A helical surface that mixes acidic side chains with hydrophobic ones poses a double problem: a binder must cover the nonpolar patches without burying carboxylates that have no partner. The site here lay on a DUF2285 domain-containing protein from Pseudomonadota, and the binder was a nanobody. All structures and binding outcomes below were computed, and none was measured.

Target sequence: MLRPRLDAPIADEPPNSDQLTDYDEVHVIHYVILLDAERDRVAWEDVAREALLIDPDREPARARRAYETHLARARWMANSGWQQMLRAGGVNDLRRHAPD

Starting nanobody: QVQLVESGGGLVQAGGSLRLSCAASGRTFSTYNMGWFRQAPGKEREIVGAINALGDSTYYADSVRGRVTISRDYAQNTVYLQMNSLKPEDTAVYYCAALRMGSSRDITSPSSYRYWGQGTQVTVSS

Here is the predicted structure of the unmutated complex.
């Protein structure tokens, strides 16, 4: 299991998979921010600029695509990936106690 | 509404180290840029440093550069200020503050921040 890295490169789209990927594990904090920003009704442009590092004023289509695909992946993580991983006891601990 | 509580202040000898904590509650922590400010007696409140919501970009005032590190823990909704090589001039009340992501406000200005903690005293003896 990989640790989240805030400095890890952000792809325009997450890898397409029905399984948890290395990309997902590395970008856990980005996914948390995307879900929280949606809940707080932060504008998608601000999320793309500040969490995904794509300037929506310069590259609006690329920024929108990255926002939509990463948010969709974050929702999948919240409903399936995170809960499955937390029950298995293996992921970086945004929500778990650390038994290490 | 975001509620902020600082802790970890105290008395320390010059050259020592101290870690301050700022616990956030209420709304989600992850959508806020966080700042640390300080105010010595008779002085204006001044920026010490700041960390963006993502946590990958930090700012430090020149007076503390190289001696402090800001970090955040999303699981605990907490921001830390690690201070090393402390000097008597670092004696002040230290405050954390929160500024929502997407703001165009100056992250170094106290007037940009909406939410403030009550502060924790740091005293550095010579």
């Amino acid at each position: 299991m990989l640790r989240p890295r805030l400095d890890a490169p952000i792809a325009d789209e997450p890898p397409n998979s029905d399984q948890l990927t290395d990309y997902d594990e590395v970008h856990v904090i980005h996914y948390v921010i995307l879900l929280d920003a949606e809940r707080d009704r932060v504008a998608w442009e601000d999320v793309a600029r500040e969490a995904l590092l794509i300037d929506p004023d310069r590259e609006p289509a690329r920024a929108r695509r990255a926002y939509e695909t990463h948010l969709a992946r974050a929702r999948w993580m919240a409903n399936s990936g995170w809960q499955q991983m937390l029950r298995a006891g293996g992921v970086n601990d945004l929500r778990r106690h650390a038994p290490d | 509404q975001v509620q902020l509580v600082e802790s970890g202040g105290g008395l320390v000898q010059a050259g020592g180290s101290l870690r301050l904590s700022c616990a956030a509650s209420g709304r989600t922590f992850s959508t806020y840029n966080m700042g640390w400010f300080r105010q010595a007696p008779g002085k204006e409140r001044e920026i010490v440093g700041a960390i963006n919501a993502l946590g990958d970009s930090t700012y430090y005032a020149d007076s503390v550069r190289g001696r402090v590190t800001i970090s955040r823990d999303y699981a605990q909704n907490t921001v830390y200020l690690q201070m090393n090589s402390l000097k008597p001039e670092d004696t002040a009340v230290y405050y954390c503050a929160a500024l929502r992501m997407g703001s165009s406000r100056d992250i170094t200005s106290p007037s940009s921040y909406r939410y403030w903690g009550q502060g924790t005293q740091v005293t550095v003896s010579s």

Numbering ran sequentially along each chain, not by an antibody scheme. Each nanobody mutant was made from, and compared with, the best design so far, called the parent sequence.

The first mutant combined S30A in CDR1 with G102D in CDR3. Ser30 had hydrogen-bonded to target Asp36, and the Gly102 backbone to target Glu50. Compared with the parent sequence, these swaps produced much looser predicted binding. No reliable pose emerged. Losing a hydroxyl or placing an acid near Glu50 could each have been responsible.

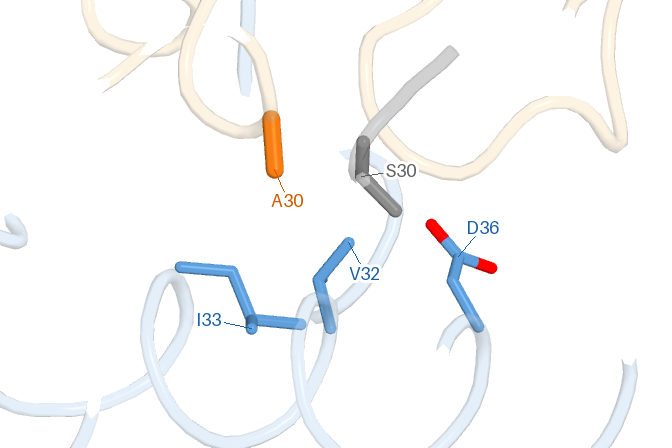
S30A beside target Val32, Ile33 and Asp36, with the old side chain gray, the new one orange and target residues blue. Each close-up shows one of several predicted models, with close polar atoms joined by dashes; a bond that most other predictions lack is treated as absent in the text.

Next came T31S with G102S. Thr31 had rested against target Asp36 and Ala37 and hydrogen-bonded to Asp40, while Gly102 had bonded to target Glu50. The computed binding call was a large loss. The nanobody could not be placed with confidence, perhaps because it missed threonine's methyl group or glycine's flexibility.

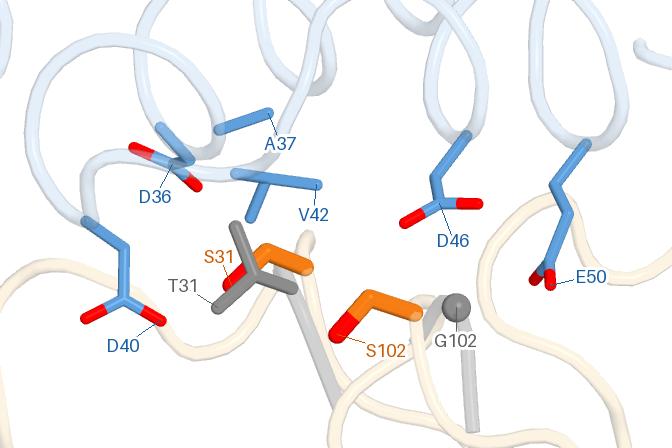
T31S and G102S with target Asp36, Ala37, Asp40 and Glu50.

S30M and M101H replaced the serine bonded to target Asp36 and the methionine lying against target Val42 and Glu50. Once they were made, the modelled interaction was severely undermined. The pose became uncertain. Plausibly, a polar site had become too greasy, or a greasy one too polar.

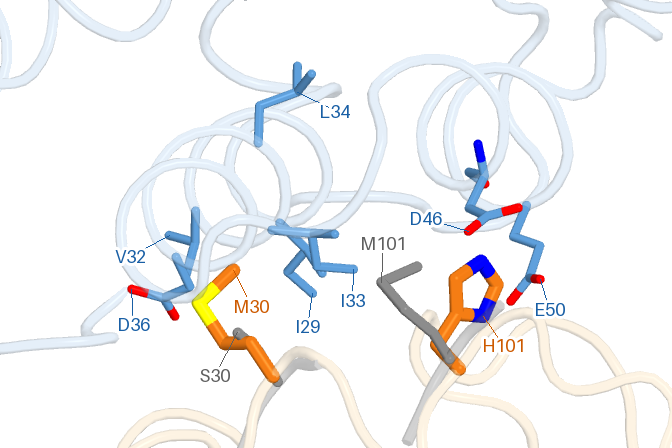
S30M and M101H overlaid on the parent pose, near target Ile33, Asp36 and Glu50.

G55V and G102W enlarged two glycines: Gly55 in CDR2, which had grazed target Leu6, and Gly102, the partner of target Glu50. On this prediction, the pair would make binding far weaker. No dependable complex resulted, and either side chain might have distorted its loop.

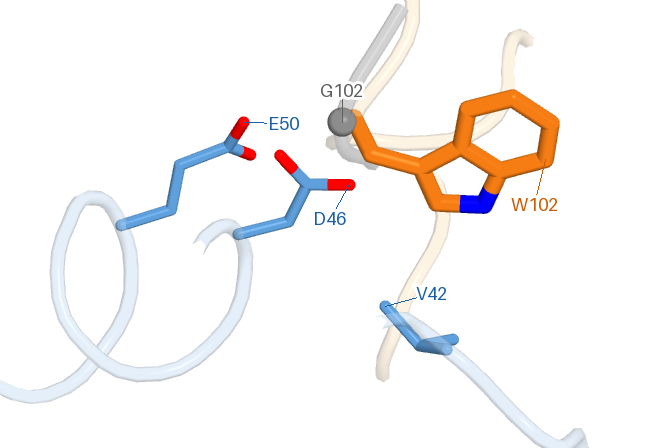
G102W overlaid on the parent pose, near target Val42, Asp46 and Glu50.

R27P and S30H both altered CDR1, where Arg27 had brushed target Asp40 and Ser30 had bonded to target Asp36. With these swaps, predicted affinity fell sharply. In a shifted pose, His30 touched target Val32 and hydrogen-bonded to Asp36 and His97, both of which the binder's Pro27 only skimmed. The new contacts alone did not explain the loss.

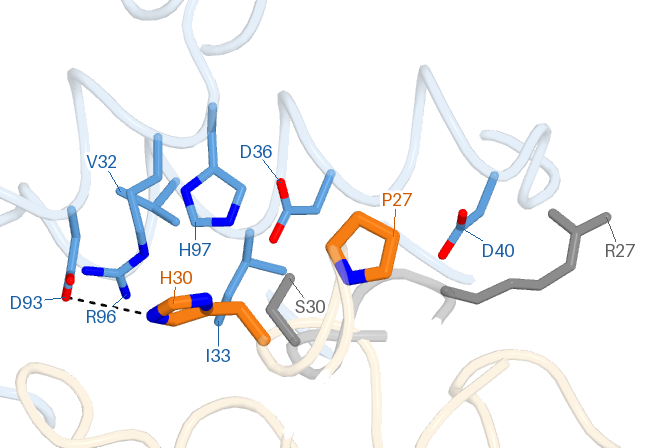
S30H and R27P with target Val32, Asp36, Asp40 and His97.

T28N was paired with L54V. Thr28 had scarcely reached target Asp40, whereas Leu54 had nestled against target Leu6, His30 and Ile33. Relative to the parent sequence, the pair produced looser predicted binding. Asn28 remained peripheral, and Val54 kept target Leu6 and Ile33 but traded His30 for Ala51. The shorter side chain may have filled this patch less well.

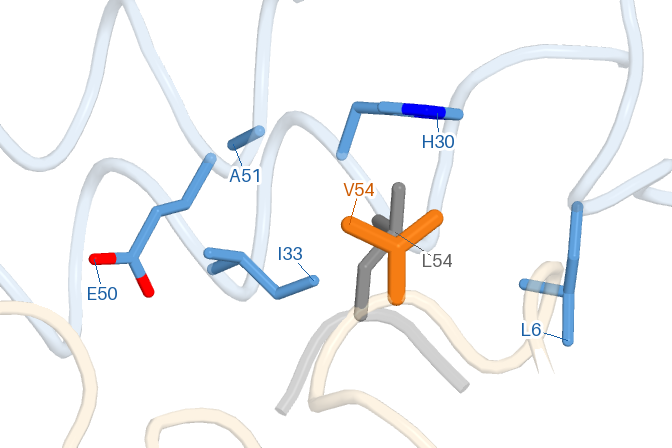
L54V among target Leu6, His30, Ile33 and Ala51.

R27P and R100V removed arginines that had lightly touched target Asp40 and Val42, respectively. The predicted binding call was a heavy loss. With no trustworthy pose to inspect, reduced attraction to an acidic surface and a proline-constrained backbone were both possible causes.

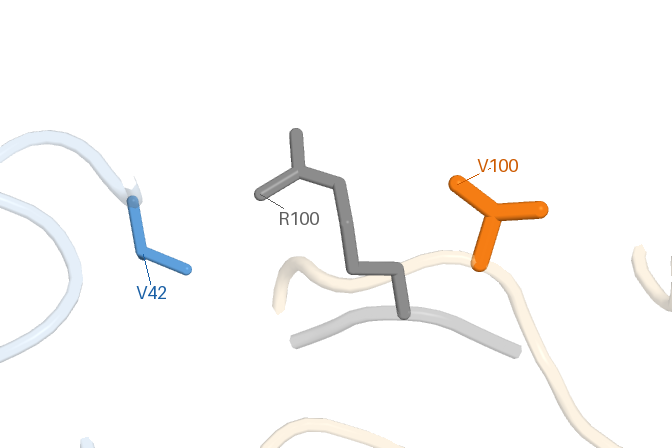
R100V overlaid on the parent pose, beside target Val42.

S30R changed only the serine bonded to target Asp36. Once it was made, the computed interaction was undermined. The nanobody adopted a different pose, where Arg30 met target Val32 and formed a salt bridge with Asp36 but sat near target Arg39. Repulsion and rearrangement may have outweighed the salt bridge.

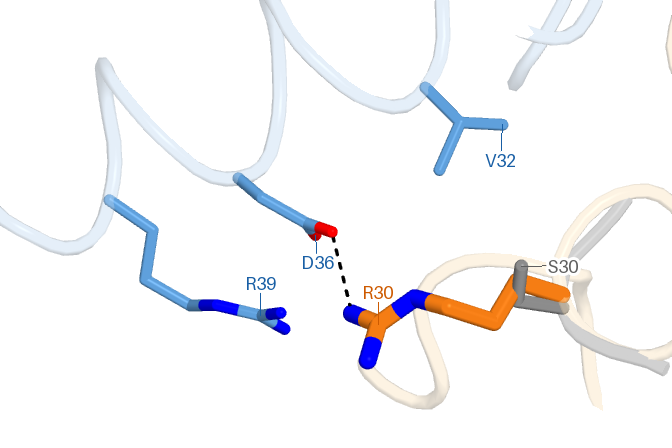
S30R near target Val32, Asp36 and Arg39, with the old binder overlaid on the new pose.

S30G and G55Y removed the hydroxyl facing target Asp36 and put a ring where glycine had skimmed target Leu6. On this prediction, they would make binding much weaker. The model settled on no clear pose, possibly through a lost hydrogen bond or crowding in CDR2.

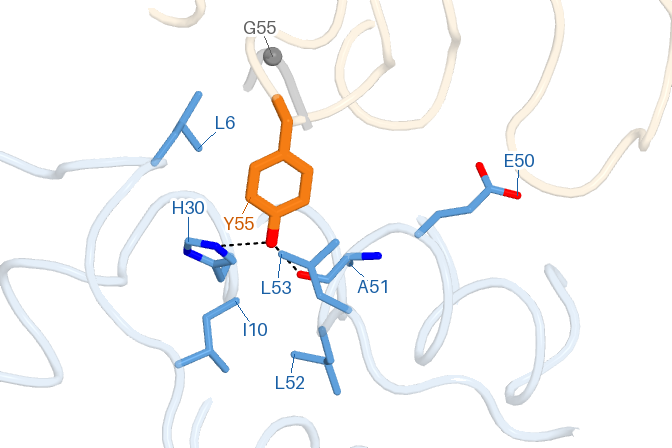
G55Y with target Leu6, His30, Glu50 and Leu53.

I107V trimmed a CDR3 residue that had made no lasting contact with the target. With it, expected affinity fell steeply. The pose was unreliable, and contacts offered no explanation, although isoleucine may have supported the loop from within.

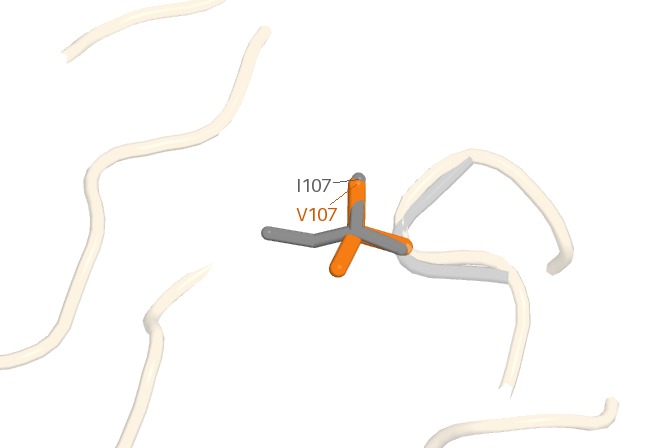
I107V overlaid on the parent pose, with no target residue near enough to draw.

L54M and R100N replaced the leucine against target Leu6, His30 and Ile33 and the arginine grazing target Val42. Against the parent sequence, they produced far looser modelled binding. No convincing pose remained, and the costs of a more flexible side chain and a lost charge could not be separated.

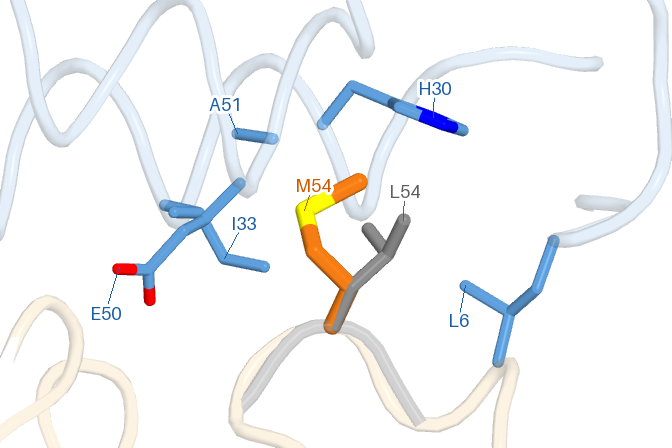
L54M overlaid on the parent pose, among target Leu6, His30 and Ile33.

T28N returned with S30I, changing the threonine near target Asp40 and the serine bonded to target Asp36. The computed call was a large loss of binding. Placement was uncertain, but every mutant lacking Ser30 had fared worse, suggesting that a small hydrogen-bond donor suited this spot.

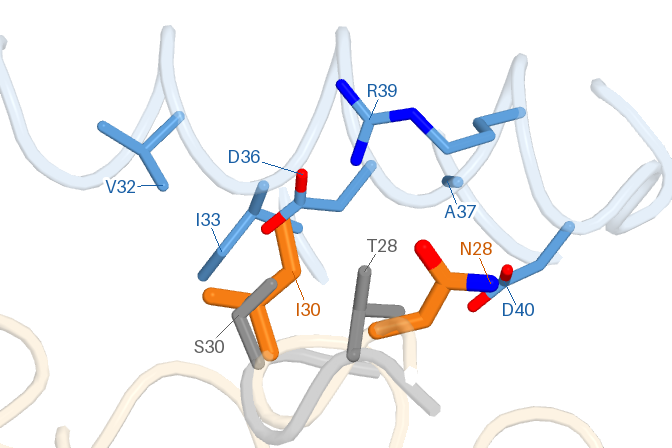
T28N and S30I overlaid on the parent pose, near target Asp36, Arg39 and Asp40.

G55N alone replaced the glycine at the edge of target Leu6. Once it was made, the predicted interaction was badly undermined. As with valine and tyrosine here, no secure pose appeared, so the loop probably needed glycine's small size or backbone freedom.

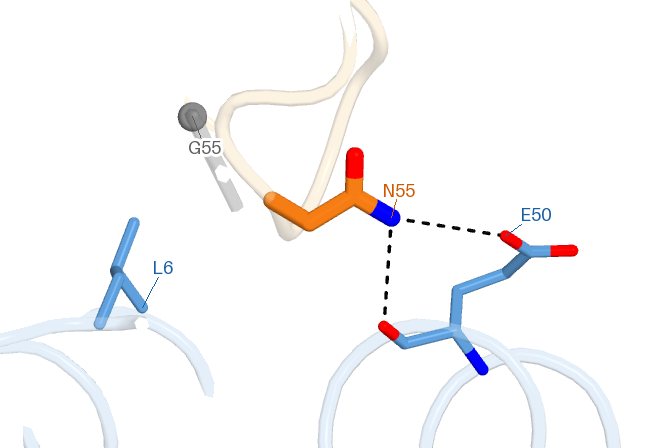
G55N with target Leu6 and Glu50.

M101F exchanged the methionine against target Val42 and Glu50 for an aromatic residue. On this prediction, it would make binding far weaker. The complex was poorly defined. As in the histidine mutant, a rigid ring may have fitted badly where a flexible chain had lain.

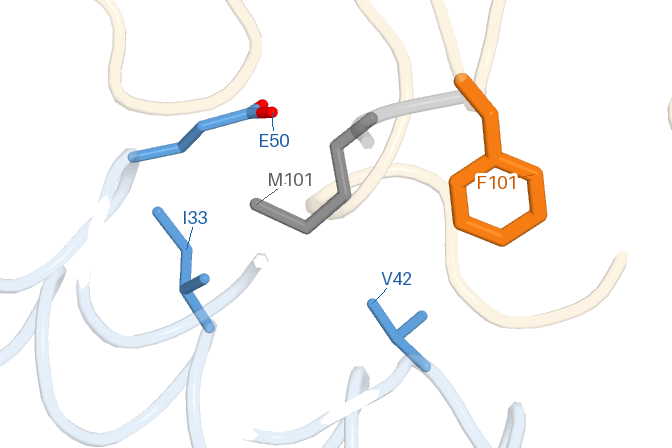
M101F overlaid on the parent pose, near target Ile33, Val42 and Glu50.

R27D and G102N changed the arginine brushing target Asp40 and the glycine bonded to target Glu50. With both, modelled affinity fell greatly. No credible pose was found, and either charge repulsion or the loss of glycine could have contributed. The starting nanobody was still the parent sequence.

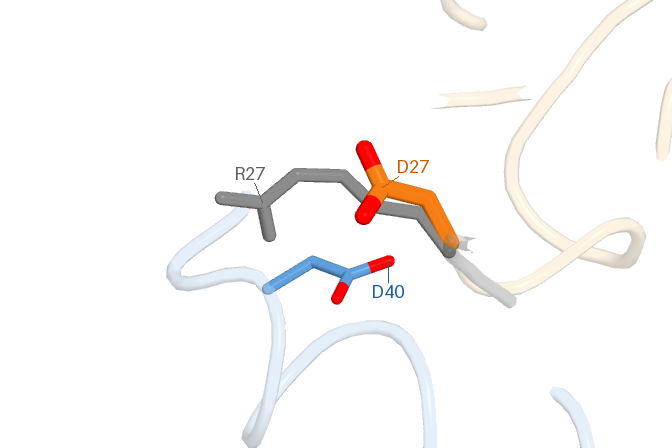
R27D overlaid on the parent pose, beside target Asp40.

N33H altered a CDR1 asparagine that had no consistent target contact. Compared with the parent sequence, it produced tighter predicted binding. His33 hydrogen-bonded to target Glu50, probably because histidine reached a carboxylate that asparagine could not. The swap was carried forward.

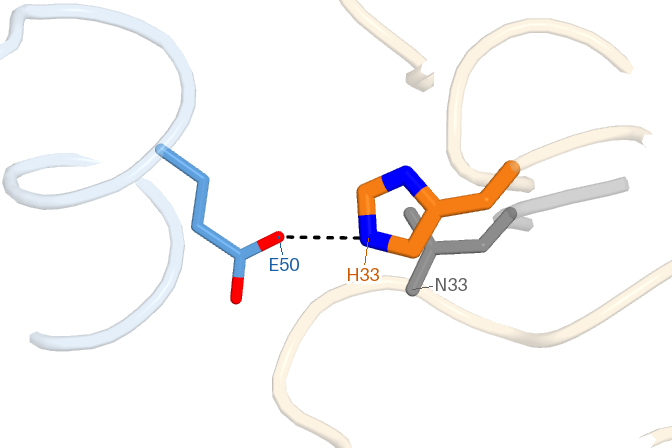
N33H with target Glu50.

R100Q replaced an arginine that, in the new parent sequence, lay against target Val42. The predicted binding call was a large loss. The pose could not be trusted, and the swap was dropped. Arginine's charge or packing may have mattered in this background.

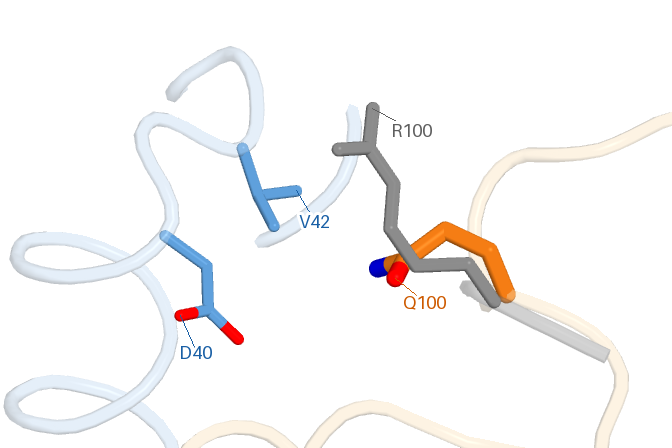
R100Q overlaid on the parent pose, near target Asp40 and Val42.

T28S came with D56S. Thr28 by now touched target Asp36 and Asp40, hydrogen-bonding to the latter, while Asp56 only grazed target Leu6 and Leu53. Once both swaps were made, the modelled interaction was strengthened. Ser28 hydrogen-bonded to target Arg39 and Asp40, and Ser56 settled against target Leu6.

Elsewhere, binder Leu54 gained target Ile29, Met101 gained target Val47, and Arg105 approached the like-charged target Arg49. Hydrogen bonds from Thr31 to target Asp40 and from the Ala75 backbone to target Arg96 disappeared, as did Arg100's packing against target Val42. The new serine contacts or the removal of an acid might have helped, and both swaps were kept.

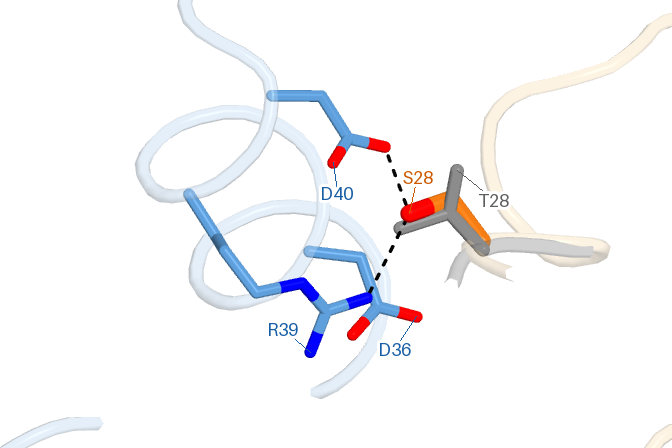
T28S with target Asp36, Arg39 and Asp40.

S57R was combined with R100Q. Ser57 had no steady target partner, and Arg100 now hydrogen-bonded to the backbone of target Asp40. On this prediction, the pair would make binding stronger. Gln100 rested on target Val42, while Arg57 made no persistent contact. Binder Leu54 exchanged target Ile29 for Ala51 and Leu53. His33 and Gly102 lost their hydrogen bonds to target Glu50, although His33 now leaned against it.

Arg57 may have restored the positive charge removed at position 100. However, the parent sequence had also changed since R100Q was tried alone, so neither swap could take the credit. Both were retained.

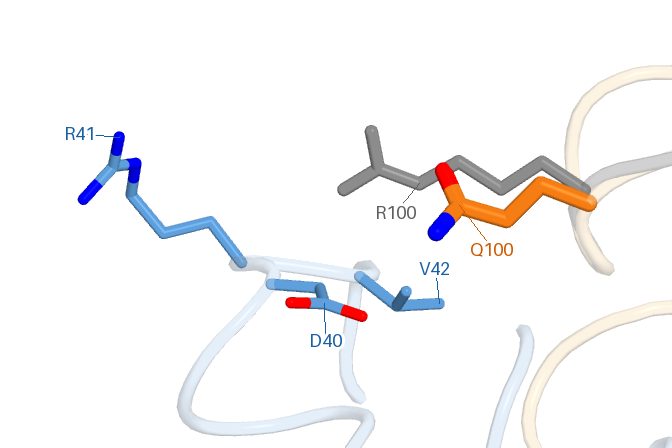
R100Q with target Asp40, Arg41 and Val42.

This mutant, carrying T28S, N33H, D56S, S57R and R100Q, was the best overall, with a confidently modelled interface and much better predicted binding than the start.

Final nanobody: QVQLVESGGGLVQAGGSLRLSCAASGRSFSTYHMGWFRQAPGKEREIVGAINALGSRTYYADSVRGRVTISRDYAQNTVYLQMNSLKPEDTAVYYCAALQMGSSRDITSPSSYRYWGQGTQVTVSS

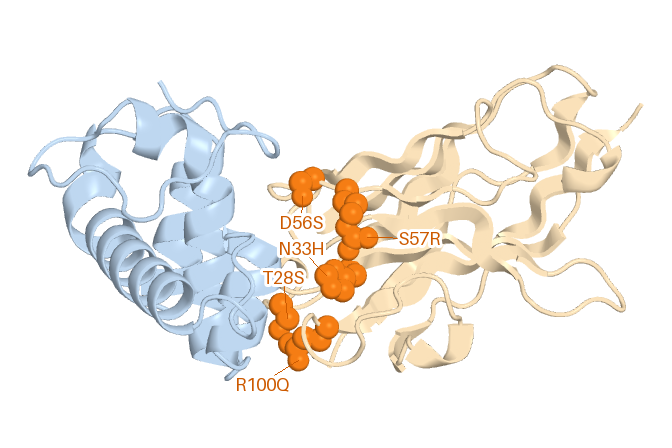
The whole final complex, with the target pale blue, the binder pale orange and side chains that differ from the start as orange spheres.

The predictions favored small hydroxyl residues along the target's acidic helix: Ser28 bonded to target Asp40, Ser30 bonded to target Asp36, and Thr31 against target Asp36 and Ala37. They also favored histidine at position 33, reaching target Glu50. Nonpolar coverage came from Leu54 on target His30, Ile33, Ala51 and Leu53, from framework Tyr74 on target Ile29, and from flexible Met101 on target Val42, Val47 and Glu50. Binder Arg105 added a salt bridge to target Asp57.

The changes to avoid in the binder were replacing Ser30 or Gly55, putting a ring at position 101 and shortening Ile107. Gly102 also seemed best left alone, though it was never changed in isolation. Every mutant that lowered the net charge fared much worse, and glutamine at position 100 was favored only in a design that had gained an arginine and shed an acid elsewhere.